The starting design is an antibody Fv modelled against a helical surface of an HTH merR-type domain-containing protein from Pseudomonadota. Structures and binding outcomes here all come from computation, with nothing measured in the laboratory.

Target sequence: MKTYAISEVAARLGLSAHALRYYERAGLLDPVTRVAGRRRYAETDLAWIRFIQRLRATGMPMRQIGGYAQLRRQGEASVDARLALLQEHLQRLAVRESELVAHRAALTEKIEVYRRMQRSAVSNSGKGERK

Starting design: VH: EVQLQESGPSLVKPSQTLSLTCSVTGDSKTVFYLSWIRKFPGNKLEYMGYIILNIVTYYHPSLKSRISITRDTSKNQYYLQLNSVTTEDTATYYCASGIIRVWGAGTTVTVSS VL: DIVLTQSPATLSVTPGDSVSLSCRASQSVSNLRHWYQQKSHESPRLLIKYGTTLESGIPSRFSGSGSGTDFTLSINSVETEDFGMYFCQQVYSPSRTFGGGTKLEIK

The predicted pose of the binder on its target:
């Protein structure tokens, strides 16, 4: 079965070796197999680390990723709990999306106010707009 | 195999706090996800909330300021607290595990002066 | 919140009839939906999980079908032990809402 050195995994996944060791210390990975004192990663380890990267990219707190990893070790018995954890996170993402839409709308509205002021000033041949 | 059993008072006065315990026996280490559900007179079911691994809790918005769900792993027990109860909180309360495959027997709580 | 509407509220049948109980969701819940039975003085019992999967120990006369917005519990040849309350539930969102229930009764 193909295995990878820590430097190969880091290169393939766009992570530092420090981050990979941290994932192991933080319990996000099972203890990685060592051969002659060096870490050897299996393809299944890479697939799991990629999933961790996706969870992190969505802003999932490390404590919750750790809980997900703990549940994953329980196999089929924890599928419903893992689903619930992801559903809760998805709901939080939806709230954040709503907030961003509102912030963007408020910014757009403010920009339009200044554009109207600018048009007024140009139309009158006047100078300068101030807040 | 897992068994769930609710316990607590059957009568609570308005404005008091309802406190219930769900005891887990059998293969208790397979319980990672515990829900509280209640059934009102008239056979309406309400999902109250859940707890996962002492990490994530969910509370139904209608209960959010009044409810607390906690876990004591060392005792294999889960707890429901519902503050400031009214007669509208009269119901049969259940704990349930997993995708709600395993239900406790239920405990009926009456809120009355 | 996702609202589940069950119909009919009461369904009167003779043992041996085949019946369908309906649940309508206010938005799609995909296959994240379950069906429960509750007989008098008993706790609810899971019948169908994830829309179509029969729970272990449940008779094969029970089946689930439908879409994420309109789904059905079917009982092929109702037996006397099947009378009681039936509830649908969505688990698509954390609110995990139940339907209002359908009472299956004799005659």
């Amino acid at each position: 079965m193909k295995t990878y050195a820590i430097s190969e995994v880091a290169a393939r996944l766009g992570l530092s070796a420090h981050a990979l060791r941290y994932y192991e210390r933080a319990g996000l990975l099972d203890p990685v197999t060592r051969v002659a004192g060096r870490r050897r990663y299996a393809e299944t380890d890479l697939a799991w680390i990629r999933f961790i990267q996706r969870l992190r990219a969505t802003g999932m707190p490390m404590r919750q990723i750790g809980g997900y990893a703990q549940l994953r070790r329980q196999g089929e018995a924890s599928v419903d709990a893992r689903l619930a954890l992801l559903q809760e996170h998805l709901q939080r993402l939806a709230v954040r999306e709503s907030e961003l839409v509102a912030h963007r709308a408020a910014l757009t509205e403010k920009i339009e106010v200044y554009r109207r002021m600018q048009r007024s000033a140009v139309s009158n041949s006047g100078k300068g707009e101030r807040k | 195999e897992v068994q769930l059993q609710e316990s607590g008072p059957s009568l609570v006065k308005p404005s008091q706090t309802l406190s219930l315990t769900c005891s887990v026996t059998g293969d208790s280490k397979t319980v990672f996800y515990l829900s509280w559900i209640r059934k009102f007179p008239g056979n309406k079911l309400e999902y109250m909330g859940y707890i996962i691994l002492n990490i994530v809790t969910y509370y139904h918005p209608s209960l959010k300021s009044r409810i607390s769900i906690t876990r004591d792993t060392s005792k294999n027990q889960y707890y429901l607290q519902l503050n400031s109860v009214t007669t509208e909180d009269t119901a049969t309360y259940y704990c349930a595990s997993g995708i709600i495959r395993v239900w406790g027997a239920g405990t009926t709580v009456t809120v009355s002066s | 919140d996702i609202v589940l509407t069950q119909s009919p509220a009461t369904l009167s049948v003779t043992p041996g009839d085949s019946v369908s109980l309906s649940c309508r969701a206010s938005q799609s819940v995909s296959n994240l939906r379950h069906w429960y039975q509750q007989k008098s003085h008993e706790s609810p019992r899971l019948l169908i999980k994830y829309g179509t999967t029969l729970e272990s120990g449940i008779p094969s006369r029970f089946s689930g079908s439908g879409s994420g917005t309109d789904f059905t519990l079917s009982i092929n040849s109702v037996e006397t032990e099947d009378f009681g309350m039936y509830f649908c539930q969505q688990v698509y969102s954390p609110s995990r809402t139940f339907g209002g229930g359908t009472k299956l009764e004799i005659k």

Numbering runs sequentially along each chain. Antibody residues carry HC (heavy chain) or LC (light chain), and unprefixed residues are the target's.

CDR-H1 rests HC F32 against L71, Q74, A77 and S78, and HC Y33 against D80, A81 and A84. CDR-H2 reaches from R63 and Q64 across L71 to L85 and E88. HC I99 in CDR-H3 meets D80, while CDR-L3 hydrogen-bonds to Q87 and touches Q91. Each round is compared with the best design so far, called the reference.

What happens when HC Y33N puts a small amide in CDR-H1? The variant outperforms the start in silico and becomes the reference. The asparagine keeps only the tyrosine's contact with A81, and LC R96 loses its hydrogen bond to Q87. However, HC Y50 now lies against A84 and hydrogen-bonds to its backbone, while LC P94 reaches Q87. Removing the ring may let these neighbours settle closer.

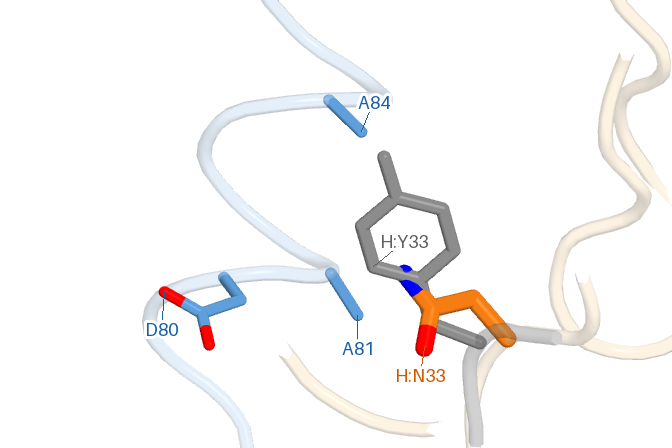
HC Y33N beside D80, A81 and A84, with the old side chain gray, the new one orange and target residues blue. Dashes in these pictures mark polar contacts in a single prediction; the text goes by what most predictions agree on, which may be fewer bonds.

How does HC G98Y + LC R96M fare in the two CDR3 loops? It ranks far lower, with no reliable placement on the target. Both original residues only grazed D80. A ring may crowd the glycine's site, and methionine removes a positive charge near that aspartate, but the effects cannot be separated.

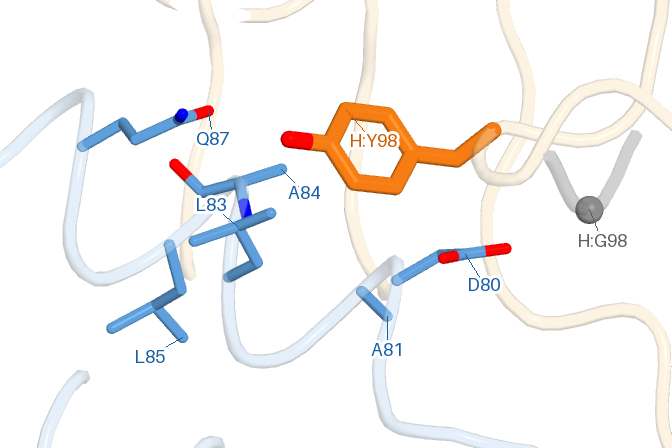
HC G98Y laid onto the earlier design's pose, with D80, A81, L83, A84, L85 and Q87.

What does HC I55E + HC Y58A do around CDR-H2? The modelled interface deteriorates. The glutamate forms a salt bridge with R63, but the isoleucine's packing against R63 and Q64 is gone, and the alanine hardly reaches E88, where the tyrosine rested. The charge pair apparently cannot repay those losses.

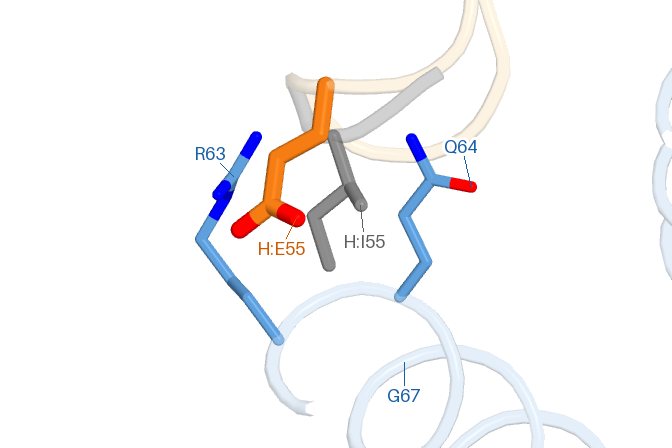
HC I55E with R63, Q64 and G67.

And HC I55L, which swaps one isomer for another? It underperforms by a wide margin, and its pose is too uncertain to read. The isoleucine lay against R63 and Q64. Leucine is similarly hydrophobic but branches farther from the backbone, so shape probably matters here.

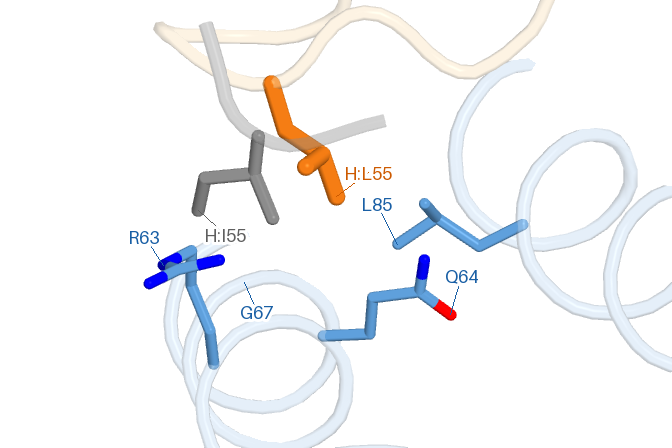
HC I55L with R63, Q64, G67 and L85.

What follows from enlarging adjacent CDR-H2 residues with HC I52R + HC L53Y? The pair is predicted to weaken binding greatly, and no dependable pose emerges. The isoleucine covered A84 and L85, and the leucine G67, Q70 and L71. This largely nonpolar surface may be a poor home for the added charge or bulk.

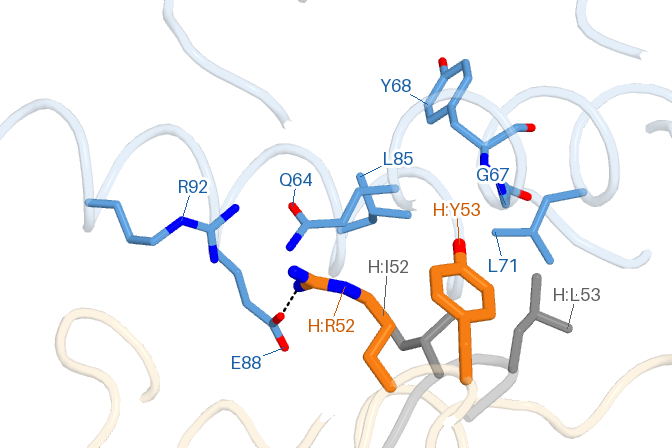
HC I52R + HC L53Y with nearby residues including G67, L71, L85 and E88.

Does LC V91S in CDR-L3 make a difference? The ranking hardly moves, and the reference stays. Serine keeps the hydrogen bond to Q87, which comes from the backbone and so needs no particular side chain. HC Y50 loses its bond to A84 at no evident cost.

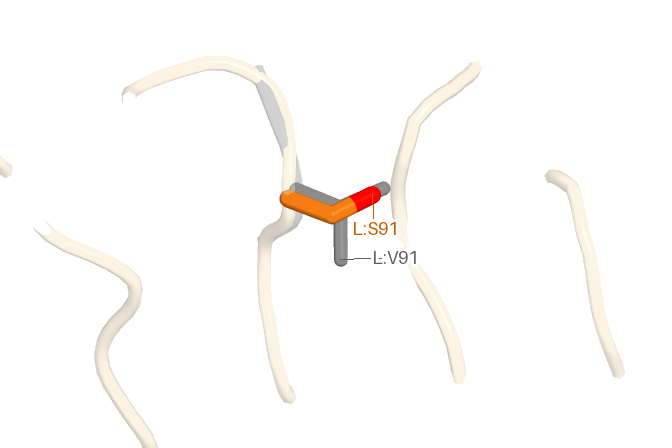
LC V91S, with no target residue close enough to be drawn.

Where does LC Y50I + LC R96S, in CDR-L2 and CDR-L3, leave the design? It ranks far lower and cannot be positioned with confidence. The tyrosine hydrogen-bonded to D80, and isoleucine cannot. The arginine sat loosely near D80, A84 and Q87. Either loss could be responsible, though both variants lacking this arginine fare very poorly.

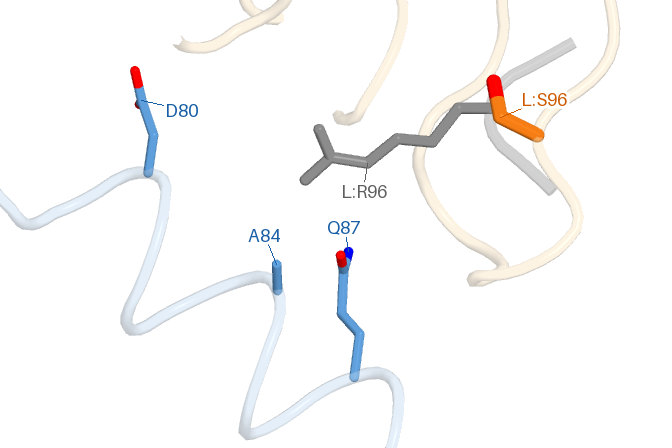
LC R96S with D80, A84 and Q87.

What comes of HC Y50P + HC I52Y in CDR-H2? It underperforms the reference in silico. The new tyrosine still covers A84 and L85 and adds a hydrogen bond to E88, but proline gives up the hold of HC Y50 on A84. The pose shifts, bringing HC T57 to Q64, E88 and R92 while HC N54 loses its backbone bond to R63. The new contacts seem not to compensate.

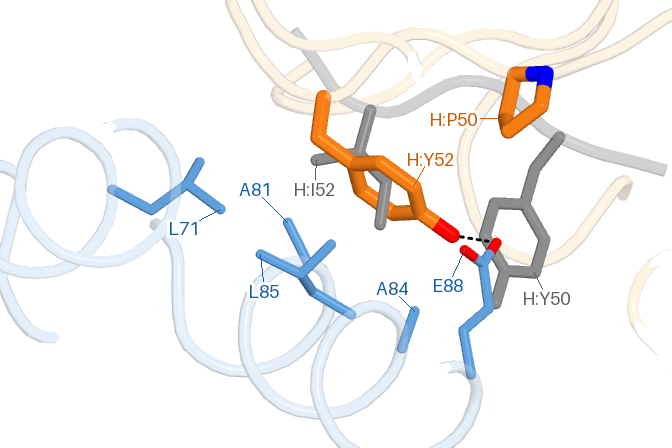
HC Y50P + HC I52Y with L71, A81, A84, L85 and E88.

How does HC V56L + LC Y92N, in CDR-H2 and CDR-L3, compare? It ranks higher, and both replacements enter the reference. The leucine keeps L85 and E88 but leaves Q64, and the asparagine preserves the backbone bond to Q87. HC I55 gains contact with G67 and L85 and a backbone bond to Q64, as HC L53 withdraws from G67 and Q70. A better seated CDR-H2 is plausible, but neither replacement can be credited alone.

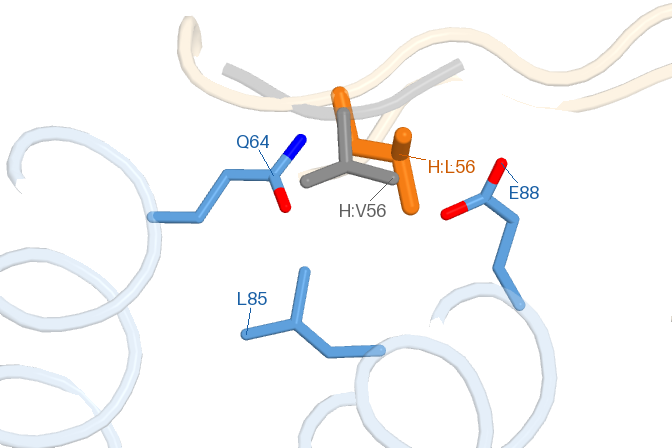
HC V56L with Q64, L85 and E88.

What about HC I55V + HC I99S, which shortens side chains in CDR-H2 and CDR-H3? Predicted binding is essentially unchanged, so neither is kept. The valine loses L85 but retains R63, Q64 and G67, and the serine touches D80 as the isoleucine did.

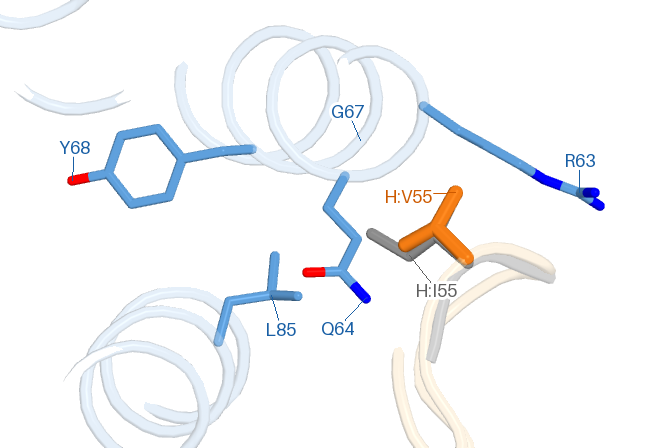
HC I55V with R63, Q64, G67, Y68 and L85.

What is the effect of HC L53F + HC Y58I around CDR-H2? The modelled interface deteriorates sharply. The phenylalanine adds Q70 to the leucine's contact with L71, and the isoleucine meets E88 more firmly than the tyrosine did. Yet HC I55 lets go of Q64 and LC P94 of E88, suggesting that the local gains disturb the wider fit.

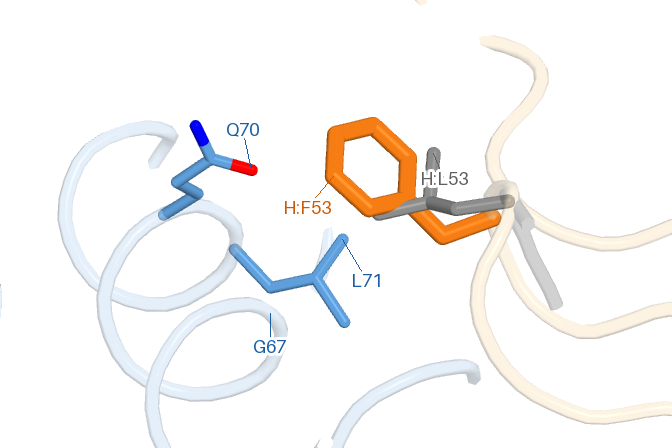
HC L53F with G67, Q70 and L71.

How do the two CDR-H2 glutamines of HC Y50Q + HC N54Q perform? The pair ranks lower. HC Q50 only brushes A84, where the ring had rested, and HC Q54 loses the asparagine's backbone bond to R63. HC I55 picks up that bond but releases Q64. A flexible amide may cover an alanine less well than a ring does.

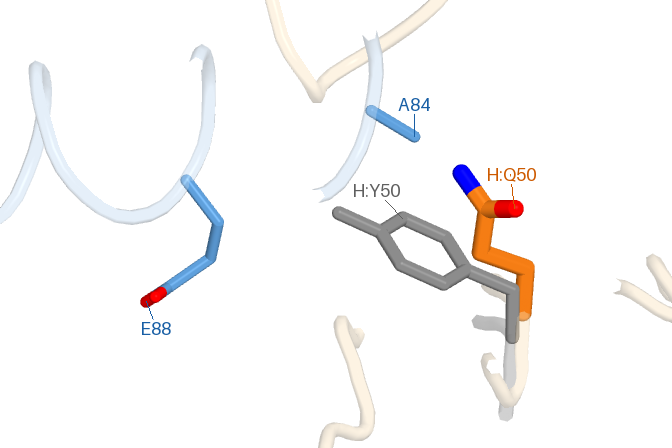
HC Y50Q with A84 and E88.

What if HC G98M adds a side chain to CDR-H3? The replacement is predicted to weaken binding. Methionine reaches D80 and A81, where glycine made almost no contact, but HC I52 loses A84 and LC P94 loses E88. Added bulk here may wedge the partners apart, which would also fit the earlier tyrosine variant.

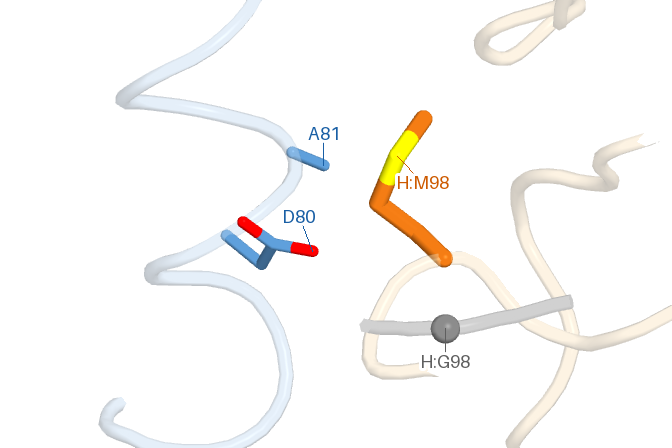
HC G98M with D80 and A81.

How does HC I55V behave by itself? It ranks level with the reference and is not adopted. Again L85 is lost while R63, Q64 and G67 remain. Valine, like isoleucine, branches next to the backbone, which may explain why it is tolerated where leucine was not.

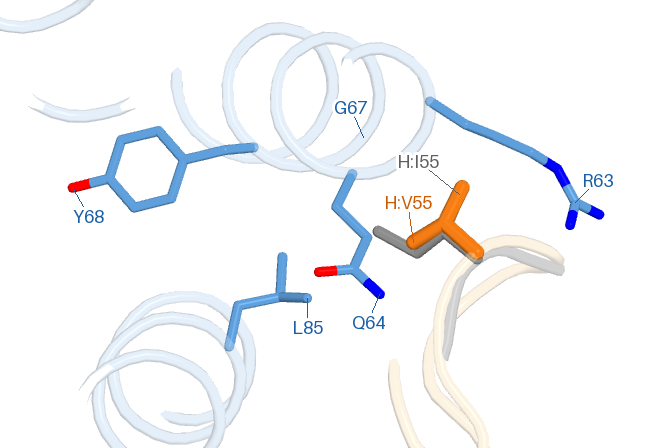
HC I55V with R63, Q64, G67, Y68 and L85.

And with a ring next door, in HC I55V + HC L56F? This combination underperforms in silico. The phenylalanine meets L85 and E88 as the leucine did, but the backbone bond from HC position 55 to Q64 disappears and LC P94 leaves E88. Since the valine alone was neutral, the bulkier ring is the likely cause.

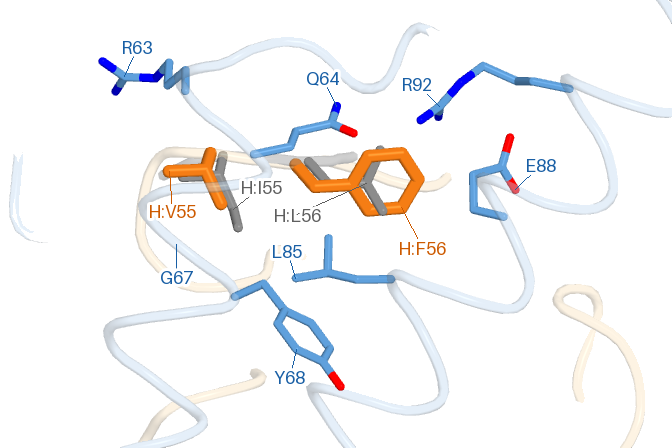
HC I55V + HC L56F with nearby residues including R63, Q64, L85 and E88.

What does HC N33L + HC I99S bring to CDR-H1 and CDR-H3? The modelled interface improves, making this the reference. The asparagine had drifted to the edge of contact with D80 and A81, whereas leucine sits against A81. The serine loosens contact with D80. Because that serine appeared neutral earlier, the gain probably comes from a nonpolar side chain meeting the alanine, though leucine is not tested alone.

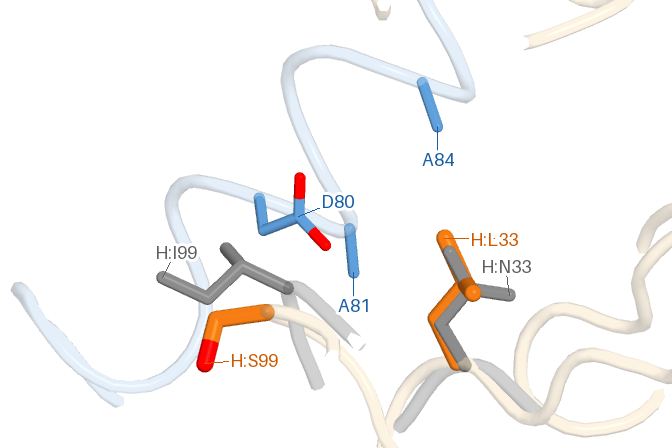
HC N33L + HC I99S with D80, A81 and A84.

How does an acid at the edge of CDR-H2, HC Y58D, work out? It ranks lower and is set aside. The tyrosine skimmed E88 and Q91, while the aspartate skims only E88. LC P94 loses E88, although HC S99 gains a hydrogen bond to D80. Like charges may repel, but every variant lacking this tyrosine also disturbs LC P94, so the ring may have a supporting role.

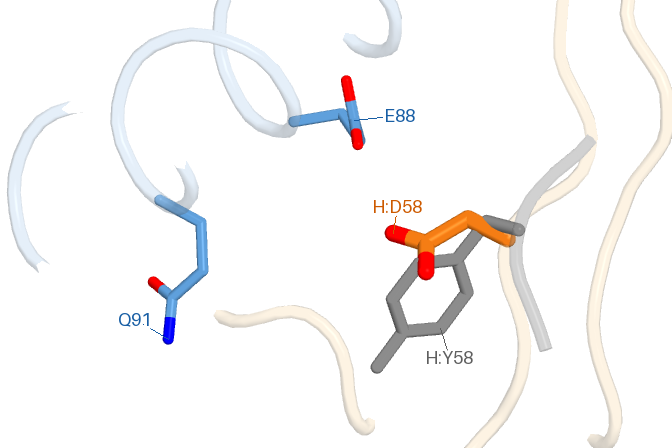
HC Y58D with E88 and Q91.

The best design overall carries HC Y33L + HC V56L + HC I99S + LC Y92N. It ranks far higher than the start, and its predicted interface is moderately confident.

Final design: VH: EVQLQESGPSLVKPSQTLSLTCSVTGDSKTVFLLSWIRKFPGNKLEYMGYIILNILTYYHPSLKSRISITRDTSKNQYYLQLNSVTTEDTATYYCASGSIRVWGAGTTVTVSS VL: DIVLTQSPATLSVTPGDSVSLSCRASQSVSNLRHWYQQKSHESPRLLIKYGTTLESGIPSRFSGSGSGTDFTLSINSVETEDFGMYFCQQVNSPSRTFGGGTKLEIK

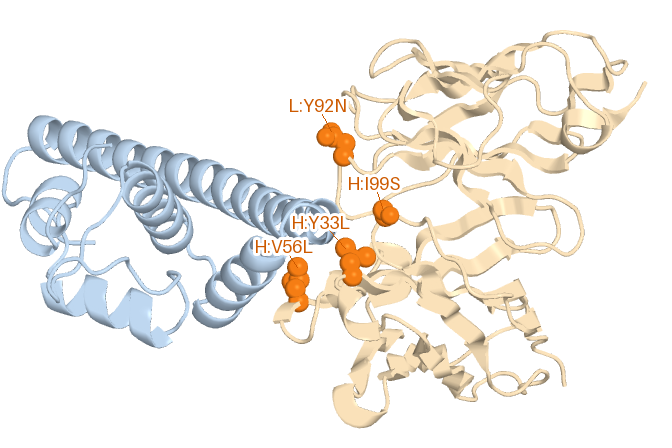
The whole final complex, with the target pale blue, the binder pale orange and side chains that differ from the start as orange spheres.

The predictions favor closely fitted hydrophobic side chains on this target's helices: leucine at HC 33 against A81, isoleucine at HC 52 over A84 and L85, leucine at HC 53 on L71, and leucine at HC 56 on L85 and E88. HC 55 prefers isoleucine or valine beside R63, Q64 and G67. The retained rings are HC F32 near L71 and A77, HC Y50 on A84, and HC Y58 at the rim.

On the polar side, the favored design pairs LC R96 with D80 in a salt bridge and bonds to Q87 through the backbone of LC 91 and 92, where side chains can vary. The predictions discourage bulk at HC 98, new rings within CDR-H2, leucine at HC 55, an acid at HC 58, and extra contacts that come at the expense of their neighbours' fit.